Q: The target is the sigma 54 modulation protein / S30EA ribosomal protein from Candidatus Accumulibacter.

Target sequence: MRMKIQIQIQVISLPRAAALRRHASAQIKAALLRFPDIVESVSVQLSDITGPDRGGVDKLCRTVIRFRHSALWLIEELGSDMHQVIDRAANRVQECVSRQASCRPT

Starting antibody Fv: VH: EVQLQQSGAELVKPGASVKLSCKASGYDITFNPMYWVKQRPGQGPEWIGEIFALFDSTKFNEKFKSKATLTVDKSSSTAYIQLSSLTSEDSAVYYCSSFILTSRDNPFDIYWGQGTTLTVSS VL: DVVMTQTPKFLLVSAGDRVTITCKASQSVSNYLAWYQQKPGQSPKLLIYYASNRATGVPDRFTGSGYGTDFTFTISAVQAEDLAVYFCQQLYSLPLTFGGGTKLEIK

The two are predicted to dock like this:
């Protein structure tokens, strides 16, 4: 039995958006693989933030997990390399979902 | 800066319909659900429902399912609630509210509009 | 629907007093619980999310604790500006129900 999980990746003003969407989608799908029944949707927003000073830490990944019981969990990762930021966000998604699966009441 | 700006007070007659608006600025209105909440004086708030425009999804408190219709106009970044067959029980302040990721310093917050007062009187 | 039972309904205290407000859920909501402050004539303001995390800019005199069905909100030393109605909201399952509120007044 398979439950469909809706995944949306938004890339805001970043080069190579299609490649970033593919990488983020693959990482999120992998993070959700072991727990197919408890997540309704995941939305991911990838952006480059620019402060008044130039900085190396300017890649932002914001992730919203909607569980089927309707709660939301929000994850934000910030770093200098978007692929590493995406990978860290996906690891946190997996950790969050694992906690919900192992700790949820019957 | 994140803002949820709601439309002005409404005075309407029983049996009519009204459409209240909530304009979002400073973030993508579609990225998180937009909640609607009813609050009568001296009472706790009641969650009416949500619209999650990114996924074309609406979900309702069963109490309000036949009373309220939720929509989003993405081009104007505005959410709407339409209330039908109005009675005096619908007189309340109506809020829009959303979970918003707005800055690195505050990665998670719940924002509320200023509220719209609806008065239903004969 | 998850029923949120909030107590007390009313508190009259002196500045500097410790205030404790409780919310009890009719079924488990995990840590998906928020606490709000609503000052007269204003919309609600988030103080605590996920049961125990302070929202940005919220003074550390405001704390929350609990898991499952029993939740506690505490103001360690009440200030005059804390005059408001306080209420909880569970964020675990639809509809996202609120407690009935606690009106806090300062002598």
């Amino acid at each position: 039995m398979r439950m469909k999980i809706q995944i949306q990746i938004q890339v805001i003003s970043l080069p190579r958006a299609a490649a970033l969407r593919r990488h983020a989608s693959a990482q999120i799908k992998a993070a959700l693989l072991r727990f197919p029944d408890i997540v309704e949707s995941v939305s991911v927003q990838l952006s480059d933030i620019t402060g008044p000073d130039r900085g190396g830490v300017d890649k932002l990944c914001r992730t919203v997990i909607r569980f089927r019981h309707s709660a939301l969990w929000l994850i934000e990762e910030l770093g200098s390399d978007m692929h590493q930021v995406i990978d860290r966000a996906a690891n946190r998604v997996q950790e969050c979902v694992s906690r919900q699966a192992s700790c949820r009441p019957t | 800066e994140v803002q949820l700006q709601q439309s002005g007070a409404e005075l309407v007659k029983p049996g009519a319909s009204v459409k209240l608006s909530c304009k979002a600025s400073g973030y993508d209105i579609t990225f998180n659900p937009m909640y609607w909440v009813k609050q009568r004086p001296g009472q706790g708030p009641e969650w009416i429902g949500e619209i999650f425009a990114l996924f074309d999804s609406t979900k309702f408190n069963e109490k309000f399912k036949s009373k309220a219709t939720l929509t989003v106009d993405k081009s104007s970044s505005t959410a709407y609630i339409q209330l039908s067959s109005l009675t005096s029980e619908d007189s309340a302040v109506y809020y829009c509210s959303s979970f918003i990721l707005t800055s690195r310093d505050n990665p998670f917050d719940i924002y509320w509009g200023q509220g719209t007062t609806l008065t239903v009187s004969s | 629907d998850v029923v949120m039972t909030q107590t007390p309904k009313f508190l009259l205290v002196s500045a500097g007093d410790r205030v404790t407000i409780t919310c009890k859920a009719s079924q488990s909501v995990s840590n998906y619980l928020a606490w709000y402050q609503q000052k007269p004539g204003q919309s609600p303001k988030l103080l605590i999310y996920y049961a125990s995390n302070r929202a940005t800019g919220v003074p550390d005199r405001f704390t929350g604790s609990g898991y499952g069905t029993d939740f506690t909100f505490t103001i360690s030393a009440v200030q005059a500006e804390d005059l408001a109605v306080y209420f909880c909201q569970q964020l675990y399952s639809l509809p996202l129900t609120f407690g009935g509120g606690t009106k806090l007044e300062i002598k």

A: All structures and binding changes here are computed predictions, not measurements.

Q: Numbering each chain sequentially, with H: for heavy, L: for light and target residues unprefixed, do H:F31->L, H:F99->E and H:R104->T together improve affinity?

A: No, predicted affinity drops. H:F31 lies against strand residues S43, V44, Q45 and V64, whereas leucine only grazes Q45 and R62. Glutamate at H:99 gives up most of the hydrophobic contact with L72, and H:T104 loses L78. The binder also shifts, so no single mutation can be blamed.

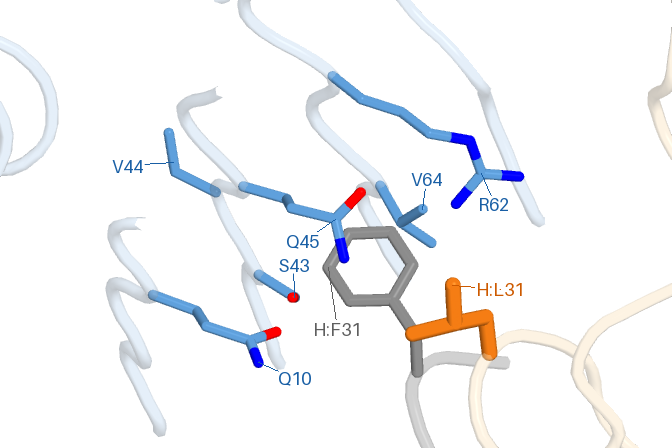
H:F31->L, with the old side chain gray, the new one orange, and target residues including S43, V44, Q45 and V64 blue. Here and below, any dashes link polar atoms that lie close in one sampled model; the description keeps to bonds found in a majority of the models.

Q: Is L:Y92->S a favourable change for binding?

A: No, it is predicted to be unfavourable. The tyrosine rests against H69, and its backbone hydrogen-bonds to H69 and A71. Serine instead makes a backbone bond with S70, and L:Y32 loses W73. A large side chain probably helps hold this loop in place.

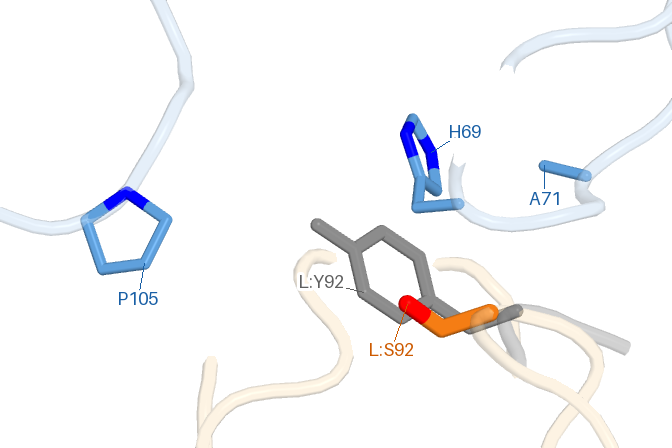
L:Y92->S beside target H69, A71 and P105.

Q: Does combining H:N32->S, H:F55->W and H:S103->I strengthen, weaken or preserve binding?

A: It weakens binding, by this prediction. H:F55 spans strand residues Q6, Q8, S41 and S43, while the bulkier tryptophan keeps only Q6 and S41. H:S32 loses a faint contact with V64. H:I103 reaches I12, S47 and I49, but the binder moves and H:F31 slips off V44 and Q45. The individual effects cannot be separated.

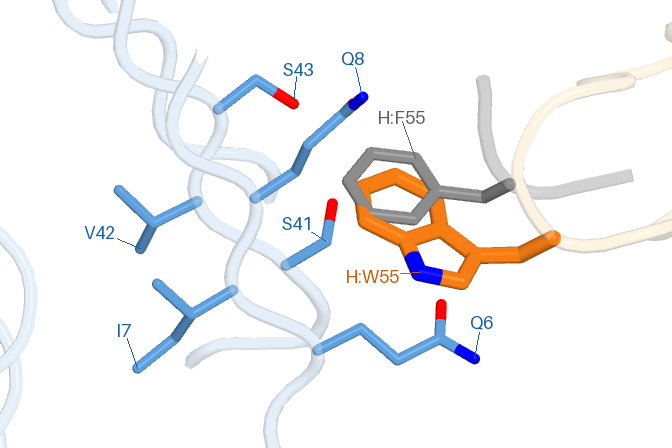
H:F55->W with target Q6, Q8, S41 and S43.

Q: Is there any reason to worry about L:L91->F?

A: Yes, binding is predicted to worsen. Leucine only brushes A71, and phenylalanine merely skims H69, S70 and A71. Meanwhile L:Y32 loses W73 and H:R104 loses L78, suggesting that the added bulk disturbs packing elsewhere.

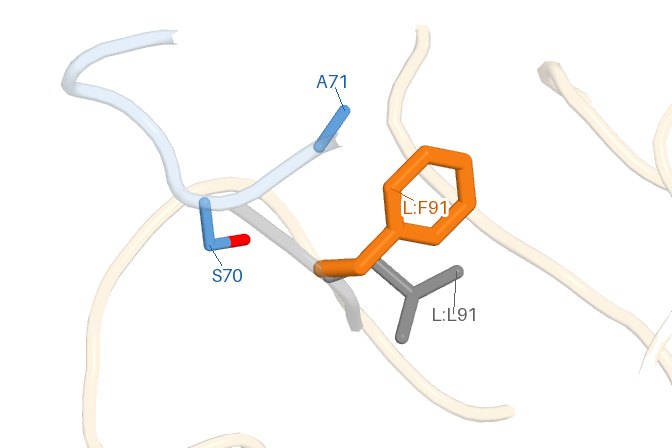
L:L91->F near target S70 and A71, with the old binder laid onto the new pose.

Q: Say whether H:F108->Y hurts or helps binding.

A: It helps in the prediction, making this the best design so far. Both rings sit against L74. Tyrosine keeps that hydrophobic contact and adds a hydroxyl, but the contacts show no clear reason for the gain.

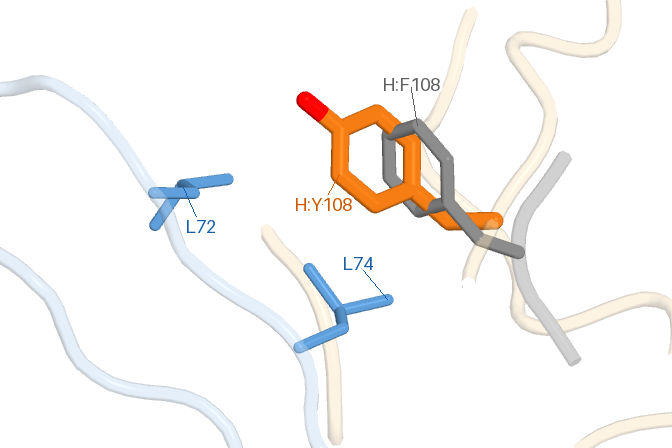
H:F108->Y beside target L72 and L74.

Q: With H:Y108 kept, does L:N31->E improve affinity?

A: Yes, predicted affinity improves, and the mutation is carried forward. Asparagine hardly reaches C103 and P105. The longer glutamate lies against W73 and forms a salt bridge with R99 on a target helix, so both its reach and its charge seem useful.

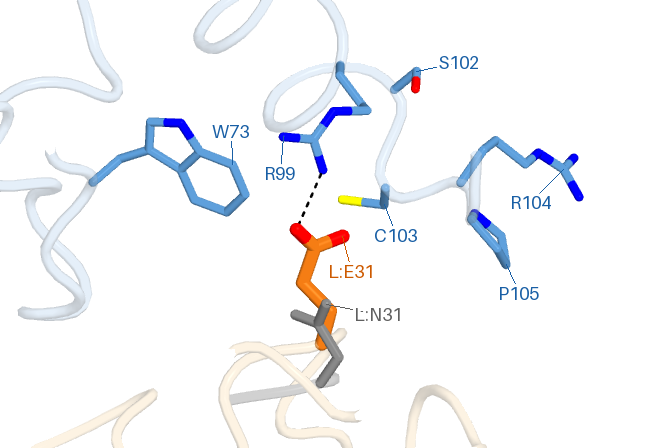
L:N31->E with target W73, R99, C103 and P105.

Q: Would H:F31->I be favourable?

A: No, the prediction is unfavourable. Phenylalanine now covers S43, V44, Q45, R62 and V64, and isoleucine retains only Q45. A broad, flat ring appears to fit this strand surface better than a branched aliphatic side chain.

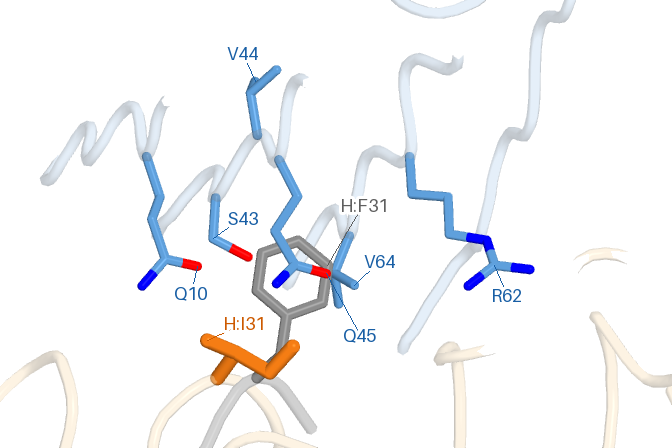
H:F31->I against target S43, V44, Q45, R62 and V64.

Q: What is your estimate for H:R104->S, H:P107->G and L:L96->F together?

A: Modelled binding strengthens, and all three join the best design so far. H:R104 sits near the similarly positive R54, so serine may relieve repulsion. L:F96 reaches S70, where leucine has no lasting contact. Neither proline nor glycine at H:107 engages the target, though H:L101 gains a backbone hydrogen bond to R62. The credit belongs to the set.

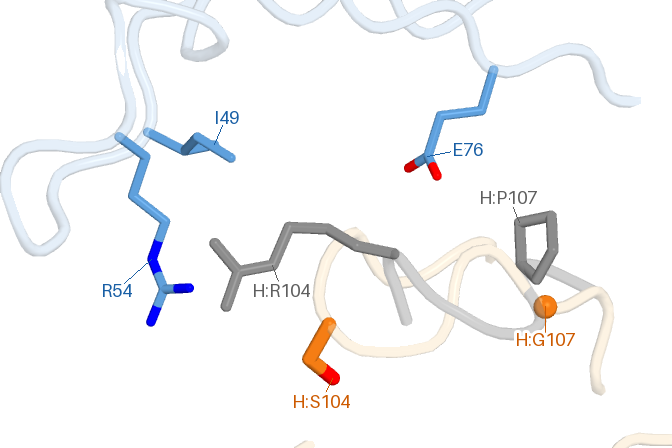
H:R104->S and H:P107->G near target I49, R54 and E76.

Q: Is H:Y35->F any cause for concern?

A: No, it seems to leave predicted binding alone. Either ring only grazes L72, so the hydroxyl appears to matter little. The best design so far keeps tyrosine.

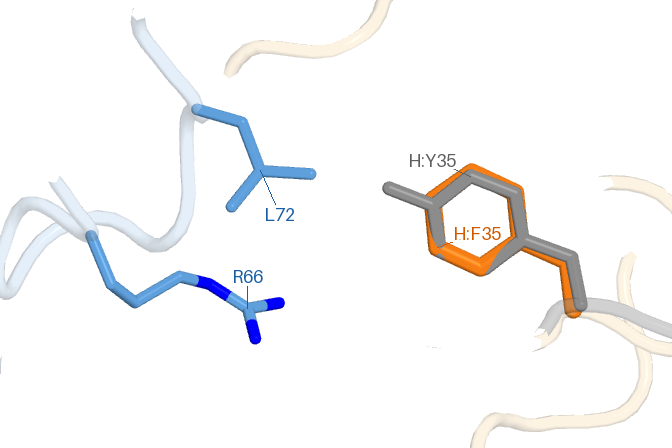
H:Y35->F near target R66 and L72.

Q: Does H:S103->Y hurt or help?

A: Neither, as predicted binding is about the same. Serine touches L60, while tyrosine meets I49 and E76 and makes a backbone hydrogen bond to E76. This looks like an even trade, and serine stays.

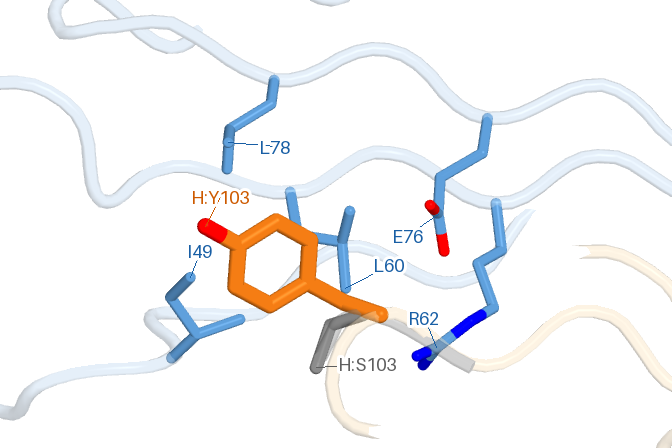
H:S103->Y among target I49, L60 and E76.

Q: Does L:F96->D improve affinity?

A: No, predicted affinity drops sharply. Phenylalanine rests on S70, but with aspartate the binder cannot be placed reliably, so its contacts are unknown. One possible cause is the cost of burying a charge where a hydrophobic ring sits.

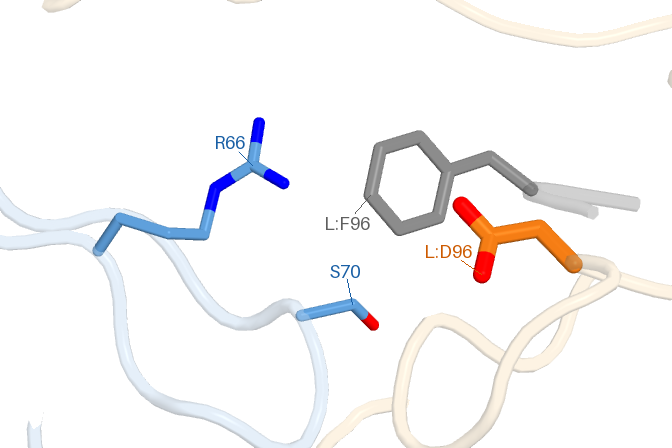
L:F96->D with target R66 and S70.

Q: Is the combination of H:F55->V, L:Y32->L and L:Y92->F favourable?

A: No, it is predicted to be highly unfavourable, and no dependable complex emerges. It removes the H:F55 ring from Q6, Q8, S41 and S43, and the L:Y32 ring from H69, A71, W73 and Q100, along with the hydrogen bond to Q100. L:Y92, beside H69, loses its hydroxyl. The missing rings are plausible causes, though neither is isolated.

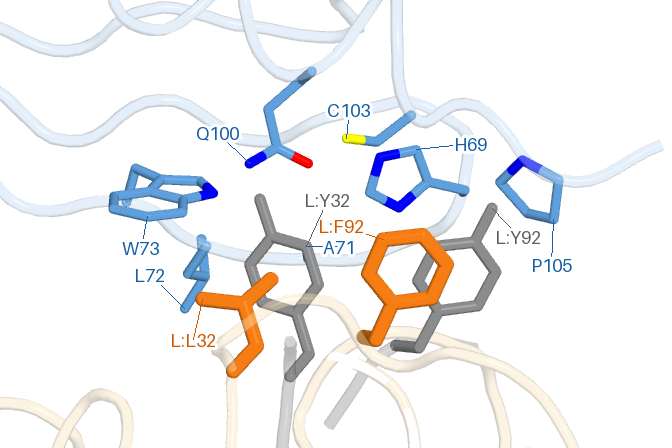
L:Y92->F and L:Y32->L with target H69, A71, W73 and Q100.

Q: Would you expect H:F31->Y to strengthen, weaken or preserve binding?

A: It weakens binding greatly, by this prediction. Tyrosine hydrogen-bonds to Q10 and keeps Q45, but leaves S43, V44, R62 and V64. H:N32 gains a hydrogen bond to R62, while H:L101 loses its own, along with its contact with I75. The hydroxyl's need for a polar partner may draw the ring out of position.

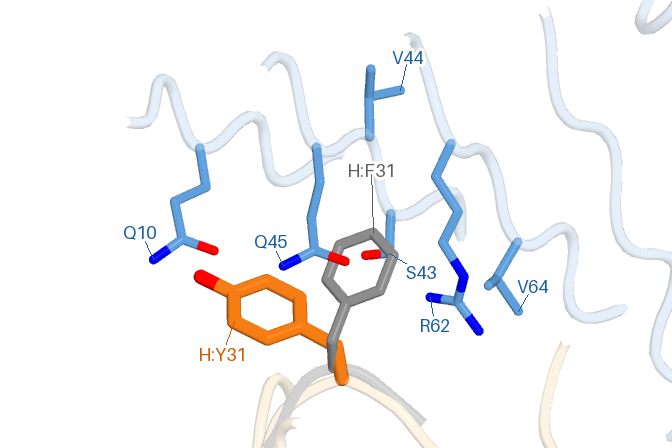
H:F31->Y with target Q10, S43, Q45, R62 and V64.

Q: Is there any reason to worry about H:D109->Y?

A: No, it is expected to enhance binding, and it joins the best design so far. Neither residue makes steady contact with the target. Elsewhere, H:L54 gains Q10, H:T102 settles against R62, and H:S103 hydrogen-bonds to E76. The effect is probably indirect, perhaps through the shape of CDR-H3.

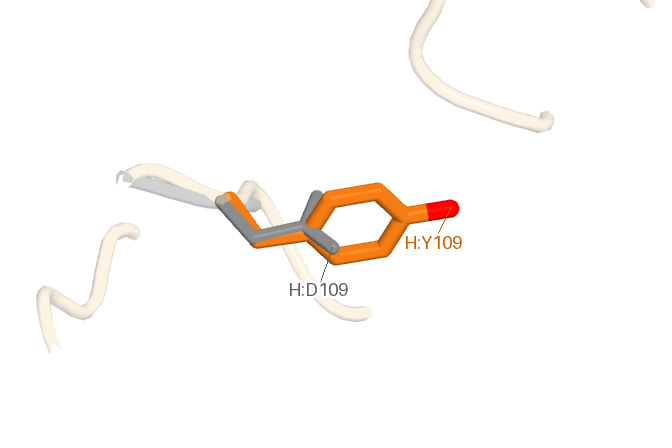
H:D109->Y, with no target residue close enough to be drawn.

Q: Say whether L:S30->A, L:L91->F and L:Y92->R together hurt or help.

A: They hurt predicted binding badly. L:R92 holds on to H69 and adds a hydrogen bond there, but loses the backbone bond with A71. L:A30 gives up a light touch on Q100, and L:F91, already unfavourable alone, only brushes A71. Although L:Y32 gains packing against Q100, the newly acquired heavy-chain contacts with Q10, R62 and E76 disappear. Each mutation's share is unclear.

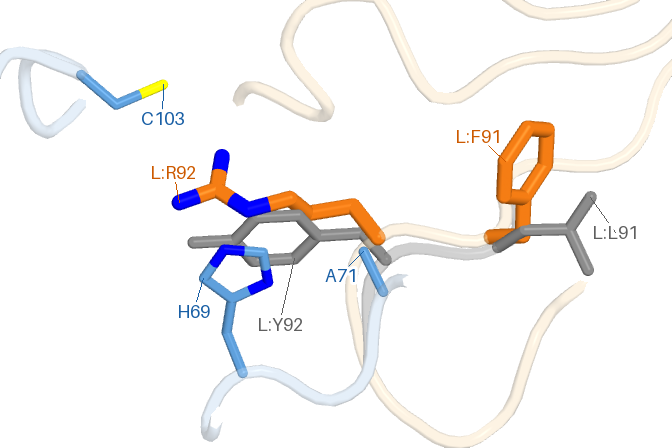
L:Y92->R and L:L91->F near target H69, A71 and C103.

Q: Which design is best overall?

A: The one carrying H:R104->S, H:P107->G, H:F108->Y, H:D109->Y, L:N31->E and L:L96->F. It is predicted to bind far better than the start, with a confidently modelled interface.

Final design: VH: EVQLQQSGAELVKPGASVKLSCKASGYDITFNPMYWVKQRPGQGPEWIGEIFALFDSTKFNEKFKSKATLTVDKSSSTAYIQLSSLTSEDSAVYYCSSFILTSSDNGYYIYWGQGTTLTVSS VL: DVVMTQTPKFLLVSAGDRVTITCKASQSVSEYLAWYQQKPGQSPKLLIYYASNRATGVPDRFTGSGYGTDFTFTISAVQAEDLAVYFCQQLYSLPFTFGGGTKLEIK

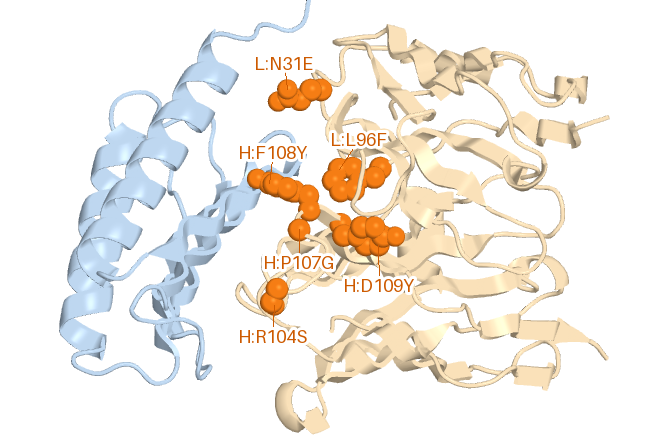
The final complex, with the target pale blue, the binder pale orange and side chains that differ from the start as orange spheres.

Q: What does this target want from a binder?

A: The predictions favour aromatic rings across its strands. The clearest case is phenylalanine at H:31, covering S43 to Q45, R62 and V64. H:F55 covers Q6, Q8, S41 and S43, while H:F99, H:L101 and H:Y108 gather around L74, with H:Y108 also hydrogen-bonding to its backbone.

On the light chain, they favour glutamate at L:31 facing R99 and tyrosine at L:92 against H69. The best design also places L:Y32 and L:Y50 around W73, and L:F96 on S70. Away from direct contact, tyrosine is preferred to aspartate at H:109.

They argue against isoleucine or even tyrosine at H:31, phenylalanine at L:91, serine at L:92, aspartate at L:96 and, more tentatively, positive charge near R54.